The target is a beta-ketoacyl synthase N-terminal domain-containing protein from Pseudomonadota.

Target sequence: MAGNLAATLASLPLKPGYYVATDTACSAASHATTVLLRREGIGGARDYCHFERIEQTGPQSYRVTQSCAELQGGLPAQTSVVTWTIPGATRFQTRSADGWEHRARHCEQSQMPADWQANDIGDVTG

Starting nanobody, numbered sequentially like the target: DVQLQASGGGSVQAGGSLRLSCVASQNVFAGLLTGWYRQVPGSQRERVALIEDGSTSYAGSVEGRFTISRDNAKNSIYLQMNNLKPEDSAVYYCRAGSLRSYWGQGTQVTVSS

The predicted pose of the binder on its target:
């Protein structure tokens, strides 16, 4: 849905689940290349970012305010603004304020390495 | 506040070697996914080498030539770069973390033919 400049979304238009860096096969995923996308945020290797505000800035572009913290953390949460480009429901690119870009696409859990297939992610995909 | 300081860059002839170092102000490398990235002007930063608990991984273009290592007692990671090629010329950045990440300032590597 094309949004006005004031449009705020409840979630990104992405299928929840595992996303693996586009340069890596789903079956070769590792903690370095994989994130778990939820409706309310995104999980990395040992950290999590909650989506505090999602604003649509163009047909496929979004400005997302994220609050990130380590899961085992002793450091305070850090808020940042990240640009998301979402050309379809199963692929995204992010650009951080410092210019770091990351591209990923959805991997079905059955395509992931075996130990990833054992994880219960029904709370994400359901 | 976590600070990463990268060093060891320089100019070398093709076929030469360099060793990059990255020192953290806190003990972050033992607990976080860490590694080296590089960037040429006009391109995105690309993954070069990563290290985490018990394993390493490399971009295909550097495998067999580059070796990442970690010294937790010195809060440091290293990148040994052998058989350097002109296409390895870039600013090299160290990184700790995943979604919440810390970057070094970068160190220039220039390889002349």
């Amino acid at each position: 849905m094309a949004g006005n400049l004031a449009a705020t979304l409840a979630s990104l238009p992405l299928k929840p689940g595992y996303y693996v860096a586009t340069d890596t096969a789903c079956s070769a995923a590792s903690h370095a290349t994989t994130v778990l996308l939820r409706r309310e945020g995104i999980g990395g290797a040992r950290d999590y970012c909650h989506f505090e505000r999602i604003e649509q800035t163009g047909p496929q572009s979004y400005r997302v305010t994220q609050s990130c913290a380590e899961l085992q953390g002793g450091l305070p949460a850090q808020t940042s603004v990240v640009t998301w480009t979402i050309p379809g429901a199963t692929r995204f690119q992010t650009r951080s304020a410092d210019g770091w870009e990351h591209r990923a696409r959805h991997c079905e859990q059955s395509q992931m390495p075996a130990d990833w297939q054992a994880n219960d992610i029904g709370d994400v995909t359901g | 506040d976590v600070q990463l300081q990268a060093s060891g860059g320089g100019s070398v002839q093709a076929g030469g070697s360099l060793r990059l170092s990255c020192v953290a102000s806190q003990n972050v490398f033992a607990g976080l996914l860490t590694g080296w990235y590089r960037q040429v002007p006009g391109s995105q930063r690309e993954r070069v080498a990563l290290i985490e608990d018990g394993s390493t991984s490399y971009a295909g273009s550097v495998e067999g030539r580059f070796t990442i290592s970690r010294d937790n007692a010195k809060n440091s990671i290293y990148l040994q770069m052998n058989n350097l090629k002109p296409e390895d010329s870039a600013v090299y950045y160290c990184r700790a973390g995943s979604l919440r990440s810390y970057w070094g300032q970068g160190t220039q590597v220039t390889v002349s033919s």

All structures and outcomes here are computed predictions and may not reflect real binding.

The first candidate carries Tyr102Lys in CDR3, replacing a tyrosine that hydrogen bonds to target Glu70. Applied to the starting design, which serves as the reference, this substitution is predicted to be strongly detrimental to binding. No reliable pose emerges. Lysine could in principle pair with glutamate, so the result suggests that charge cannot stand in for the aromatic ring.

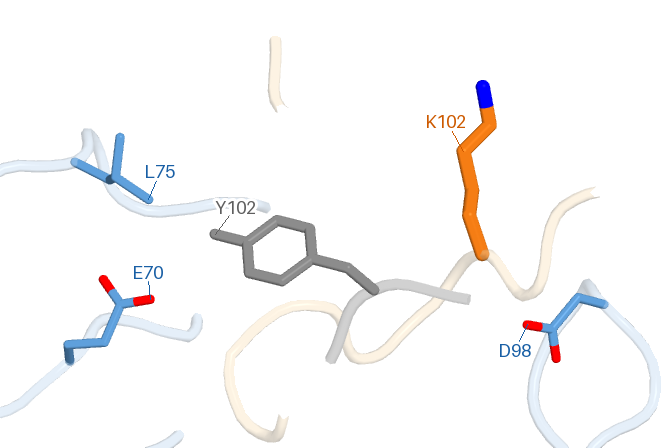
Tyr102Lys is overlaid on the reference pose near target Glu70, Leu75 and Asp98, with the old side chain gray, the new one orange and target residues blue. Only one of the repeated predictions is pictured each time, with dashes for its possible hydrogen bonds; the text follows the consensus of the predictions, so the two can differ.

The second candidate combines Ala30Arg in CDR1 with Leu99Lys in CDR3. Ala30 has no consistent target contact, whereas Leu99 packs against target Ile42, Gly43, Gly44, Asp47 and Cys49 and forms a backbone hydrogen bond to Asp47. For predicted binding, the pair is highly detrimental, and the binder's placement becomes uncertain. Burying a charge in the leucine's site is plausibly costly, although Arg30 may share the blame.

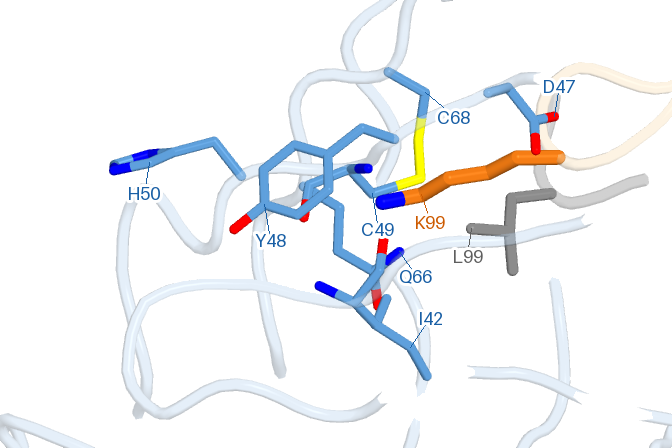
Leu99Lys is overlaid on the reference pose among target Ile42, Asp47, Tyr48 and Cys49.

Tyr102Asp replaces the binder's hydrogen-bond partner for target Glu70 with a short acid. Predicted binding strength seems lower than for the reference, with no dependable pose. Aspartate might repel Glu70, but since both charges fare poorly here, loss of the tyrosine is the simpler explanation.

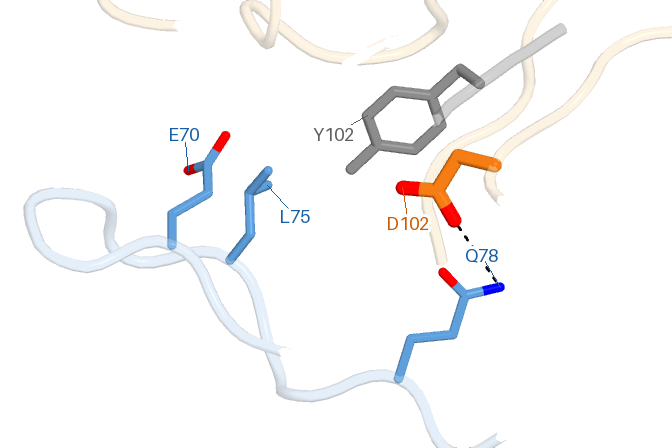
Tyr102Asp is shown near target Glu70, Leu75 and Gln78.

Ser98Trp and Arg100Asn alter CDR3 together. Ser98 hydrogen bonds to the backbone of target Ala45, while Arg100 packs against target Cys68 and hydrogen bonds to Asp47 and Pro76. The model estimates that the pair diminishes binding, and it cannot place the binder confidently. Tryptophan may crowd the serine's polar site, or asparagine may be too short to preserve the arginine's packing.

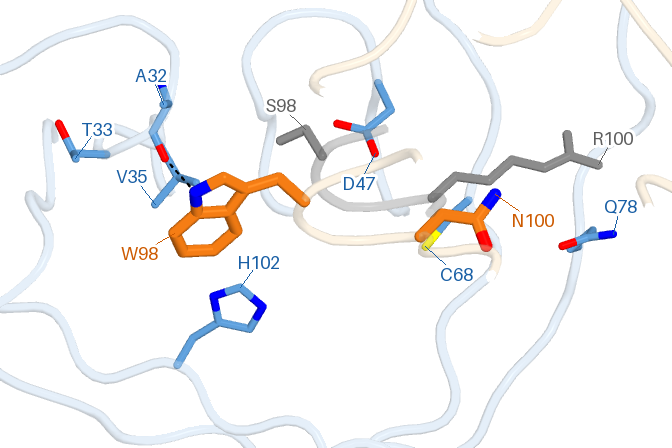
Ser98Trp and Arg100Asn are shown with target Ala32, Val35, Asp47, Cys68 and Gln78.

The next candidate changes CDR1 through Gln26Met and Leu33Asn. Gln26 only grazes target Leu75, and Leu33 rests against target Ala32. Applied to this binder, the substitutions are predicted to be detrimental to binding, leaving the pose unresolved. Making a hydrophobic contact polar at position 33 is a possible cause, though neither change is tested alone.

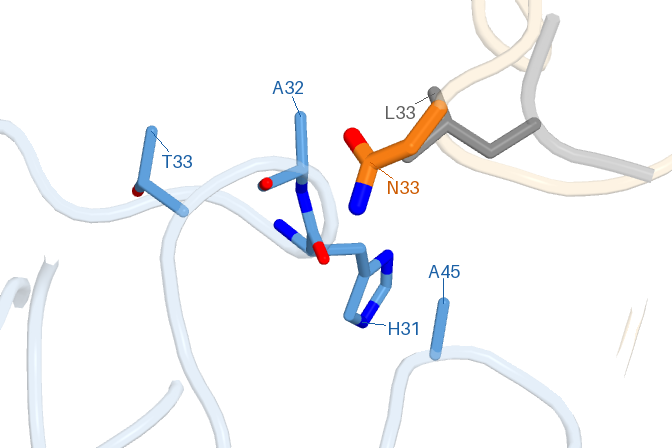
Leu33Asn is overlaid on the reference pose beside target His31, Ala32, Thr33 and Ala45.

Leu99Arg changes only the binder leucine that lies against the target surface from Ile42 to Cys49. For modelled binding, it is detrimental, and no convincing pose results. Although target Asp47 is nearby, this site appears to prefer compact nonpolar packing to a long, charged side chain.

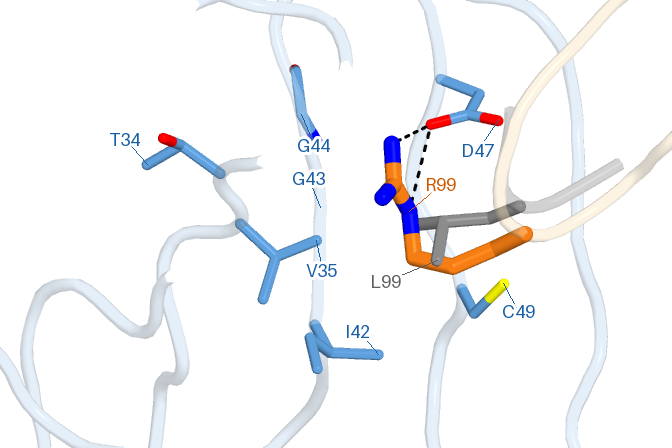
Leu99Arg is shown among target Val35, Ile42, Gly44, Asp47 and Cys49.

Leu99Ile and Tyr102Val put β-branched residues in place of the leucine against target Ile42 and the tyrosine bonded to target Glu70. Binding is expected to be weaker than for the reference, and the pose is uncertain. Valine cannot supply the tyrosine's hydrogen bond, and isoleucine's branching may alter the fit, so either could be responsible.

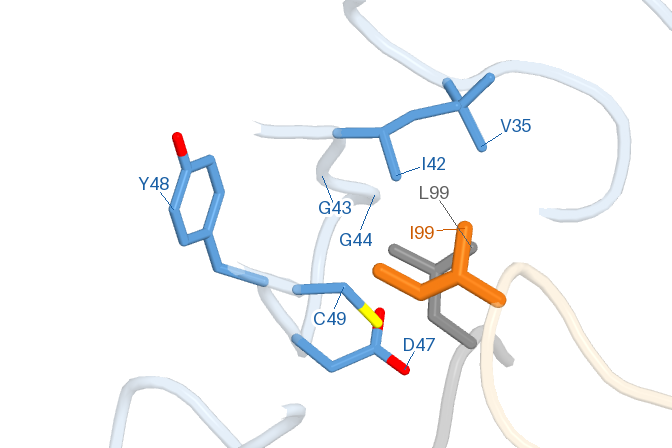
Leu99Ile is shown among target Val35, Ile42, Asp47, Tyr48 and Cys49.

Arg95Phe replaces the arginine at the base of CDR3 that packs against target Trp100. The model estimates that it reduces binding and finds no trustworthy pose. Arginine can lay its flexible chain and charged, planar tip against a tryptophan, an arrangement that a rigid, neutral ring may not reproduce.

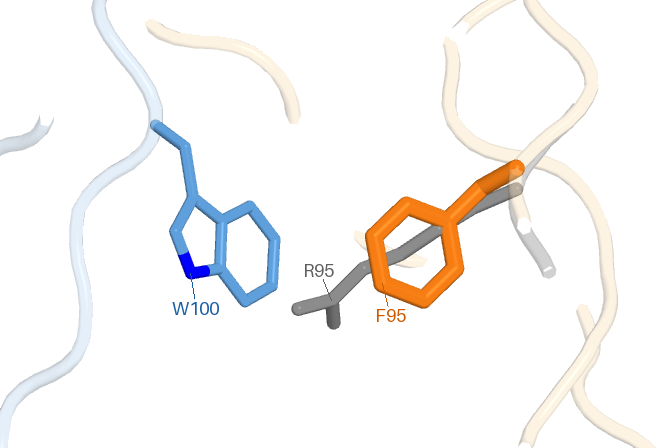
Arg95Phe is shown beside target Trp100.

Leu99Gly removes the side chain that packs on target Ile42, Cys49 and their neighbours. The substitution is predicted to be detrimental to binding, again without a settled pose. Glycine could still make the backbone hydrogen bond to target Asp47, so the loss probably reflects missing packing or a looser loop.

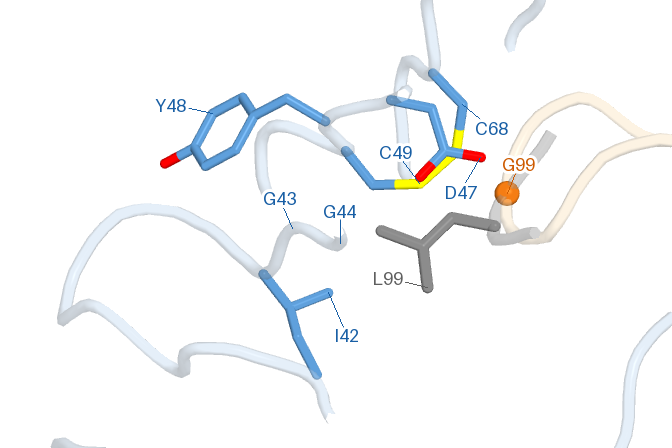
Leu99Gly is shown with target Ile42, Gly43, Gly44, Asp47 and Cys49.

Ser98Leu and Tyr102Gln replace the binder side chains that hydrogen bond to target Ala45 and Glu70, respectively. For predicted binding, the combination is unfavorable, and its placement is unreliable. Leucine offers no side-chain donor to the target backbone, and glutamine lacks the tyrosine's ring, but their effects cannot be separated.

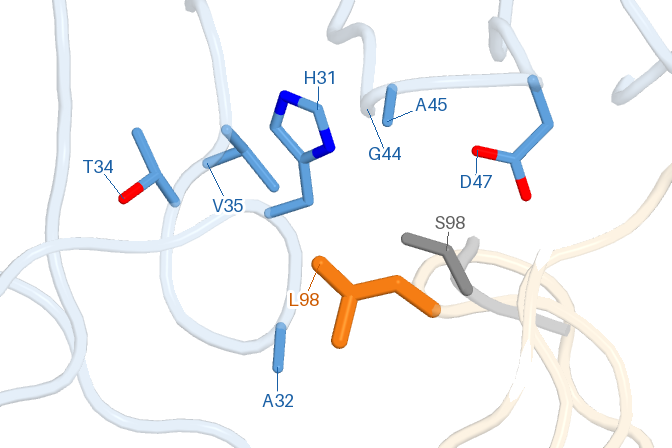
Ser98Leu is shown near target His31, Thr34, Ala45 and Asp47.

Another candidate pairs Asp53Gly in CDR2 with Ser98Gln. Asp53 forms a salt bridge with target Arg46, and Ser98 bonds to the backbone of target Ala45. Predicted binding strength seems far higher than for the reference, and this candidate takes its place. Gly53 makes no lasting contact, but Gln98 hydrogen bonds to the backbones of target His31, Thr34 and Ala45, while its own backbone bonds to Asp47. A longer side chain that both donates and accepts hydrogen bonds plausibly suits this site better than serine, leucine or tryptophan. Gly53 may also contribute by letting CDR2 adjust.

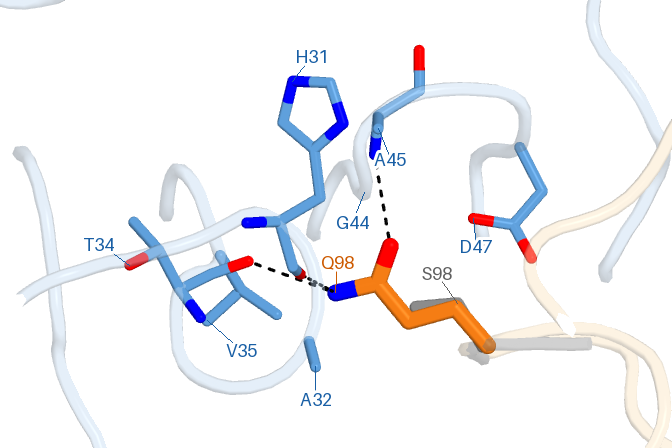
Ser98Gln is shown with target His31, Thr34, Ala45 and Asp47.

Gly31Leu in CDR1 and Arg100Phe in CDR3 are then introduced together. Gly31 makes a backbone hydrogen bond to target Arg46. Arg100 now hydrogen bonds to target Asp47, Cys68 and Pro76 and packs against Cys68, Ala69, Leu75 and Gln78. The model estimates that the pair boosts binding, and both substitutions enter the reference.

Leu31 packs against target Glu70, Gly74 and Leu75, while Phe100 lies against target Asp47, Cys68, Ala69, Glu70 and Gln78. Binder Val28 and Leu32 also reach target Leu75, which Tyr102 no longer touches, and Leu99 gains target Tyr48. Broader nonpolar packing seems to outweigh the arginine's lost hydrogen bonds, though neither substitution can be credited alone.

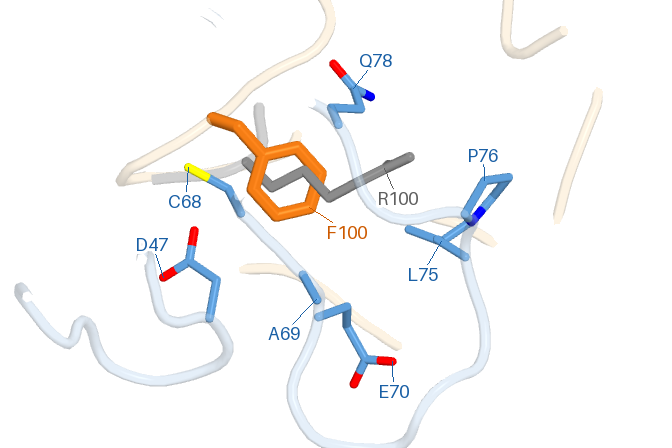
Arg100Phe is shown with target Asp47, Cys68, Ala69, Glu70 and Gln78.

Leu50Val shortens a CDR2 side chain that rests on target Ala32. Applied to this binder, it is predicted to be beneficial for binding, and the candidate becomes the reference. Val50 keeps the same contact, so the explanation probably lies nearby. Binder Leu33 shifts from target Ala32 to His31, Glu52 meets target Ala45, and Trp103 meets target Asp98, while binder Arg47 loses its salt bridge to target Asp23. The smaller residue may let the surfaces settle together differently.

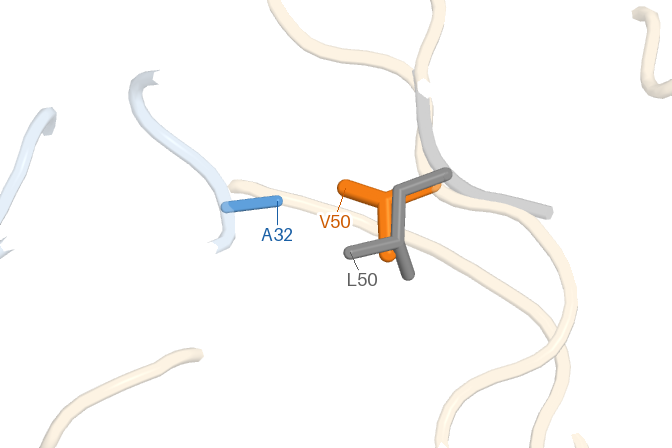
Leu50Val is shown beside target Ala32.

Leu33Lys and Leu99Ile replace the binder leucine on target His31 and the one packed from target Ile42 to Cys49. For predicted binding, the pair is severely detrimental, and no reliable pose remains. Lysine, like asparagine earlier, makes position 33 polar, but the accompanying isoleucine prevents a firm attribution.

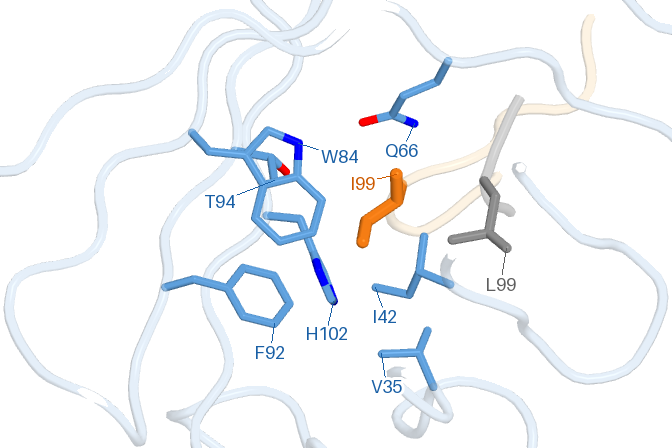
Leu99Ile is shown with target Val35, Ile42, Trp84 and Phe92.

Leu99Ile is next paired with Ser101Lys, changing the same packed leucine and a CDR3 serine that only brushes target Asp98. Predicted binding strength seems much lower than for the reference. Ile99 keeps most of the leucine's contacts, exchanging target Tyr48 for Val35. Lys101 packs on target Trp100, while binder Arg95 loses that contact and Trp103 loses target Asp98. The lysine may displace the arginine, although every candidate containing Ile99 has also fared poorly.

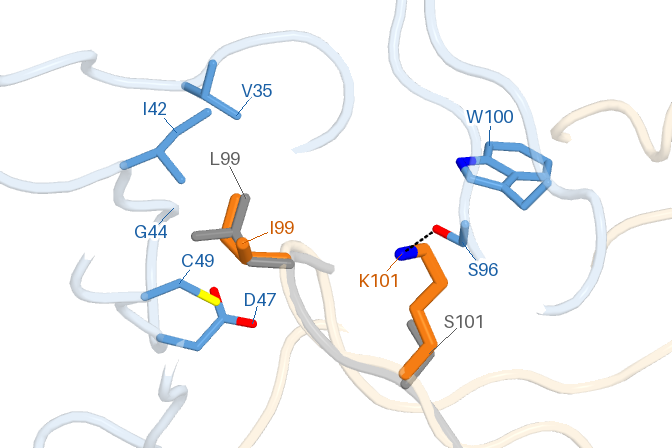
Leu99Ile and Ser101Lys are shown with target Val35, Ile42, Cys49 and Trp100.

Leu31His and Arg95Val alter both sides of the interface. Leu31 packs on target Glu70, Gly74 and Leu75 and bonds through its backbone to Arg46, while binder Arg95 lies against target Trp100. The model estimates that the pair greatly diminishes binding. The binder adopts a different pose, with its His31 against target Ala69 and Val95 making no consistent contact. Disturbing two separate supports may explain the shift.

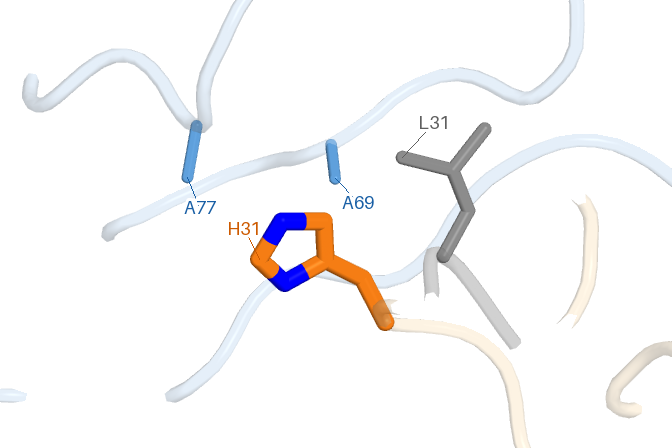
Leu31His is shown near target Ala69 and Ala77, with the earlier binder overlaid on the new pose.

The best design overall carries Gly31Leu, Leu50Val, Asp53Gly, Ser98Gln and Arg100Phe. It has a confidently modelled interface and is predicted to bind far better than the starting nanobody.

Final sequence: DVQLQASGGGSVQAGGSLRLSCVASQNVFALLLTGWYRQVPGSQRERVAVIEGGSTSYAGSVEGRFTISRDNAKNSIYLQMNNLKPEDSAVYYCRAGQLFSYWGQGTQVTVSS

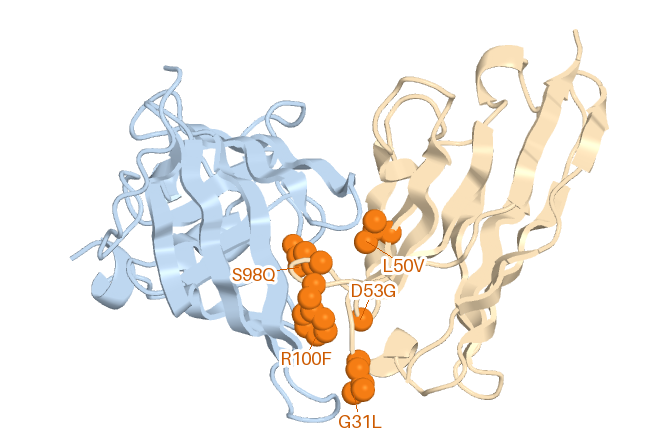
The final complex is shown with the target pale blue, the binder pale orange and the substituted side chains as orange spheres.

The predictions favor an interface centred on CDR3, with glutamine at binder position 98 to bond with the target backbone, leucine at 99 to pack from target Ile42 to Cys49, and phenylalanine at 100 to cover target Cys68 to Glu70. Tyrosine is preferred at 102, where it now bonds to target Gln78. On one flank, binder Val28, Leu31 and Leu32 provide nonpolar contact with target Leu75. On the other, binder Arg95 joins framework Tyr37, Arg45 and Trp103 against target Trp100. A compact valine at 50 suits target Ala32, and binder Glu52 pairs with target Arg46, while the original salt bridges from binder positions 47 and 53 appear dispensable.

The clearest changes to avoid are arginine or glycine at binder position 99, either charge at 102, and phenylalanine at 95. On the weaker evidence of paired substitutions, the predictions also disfavor polar residues at 33, large hydrophobic residues at 98, isoleucine at 99 and lysine at 101.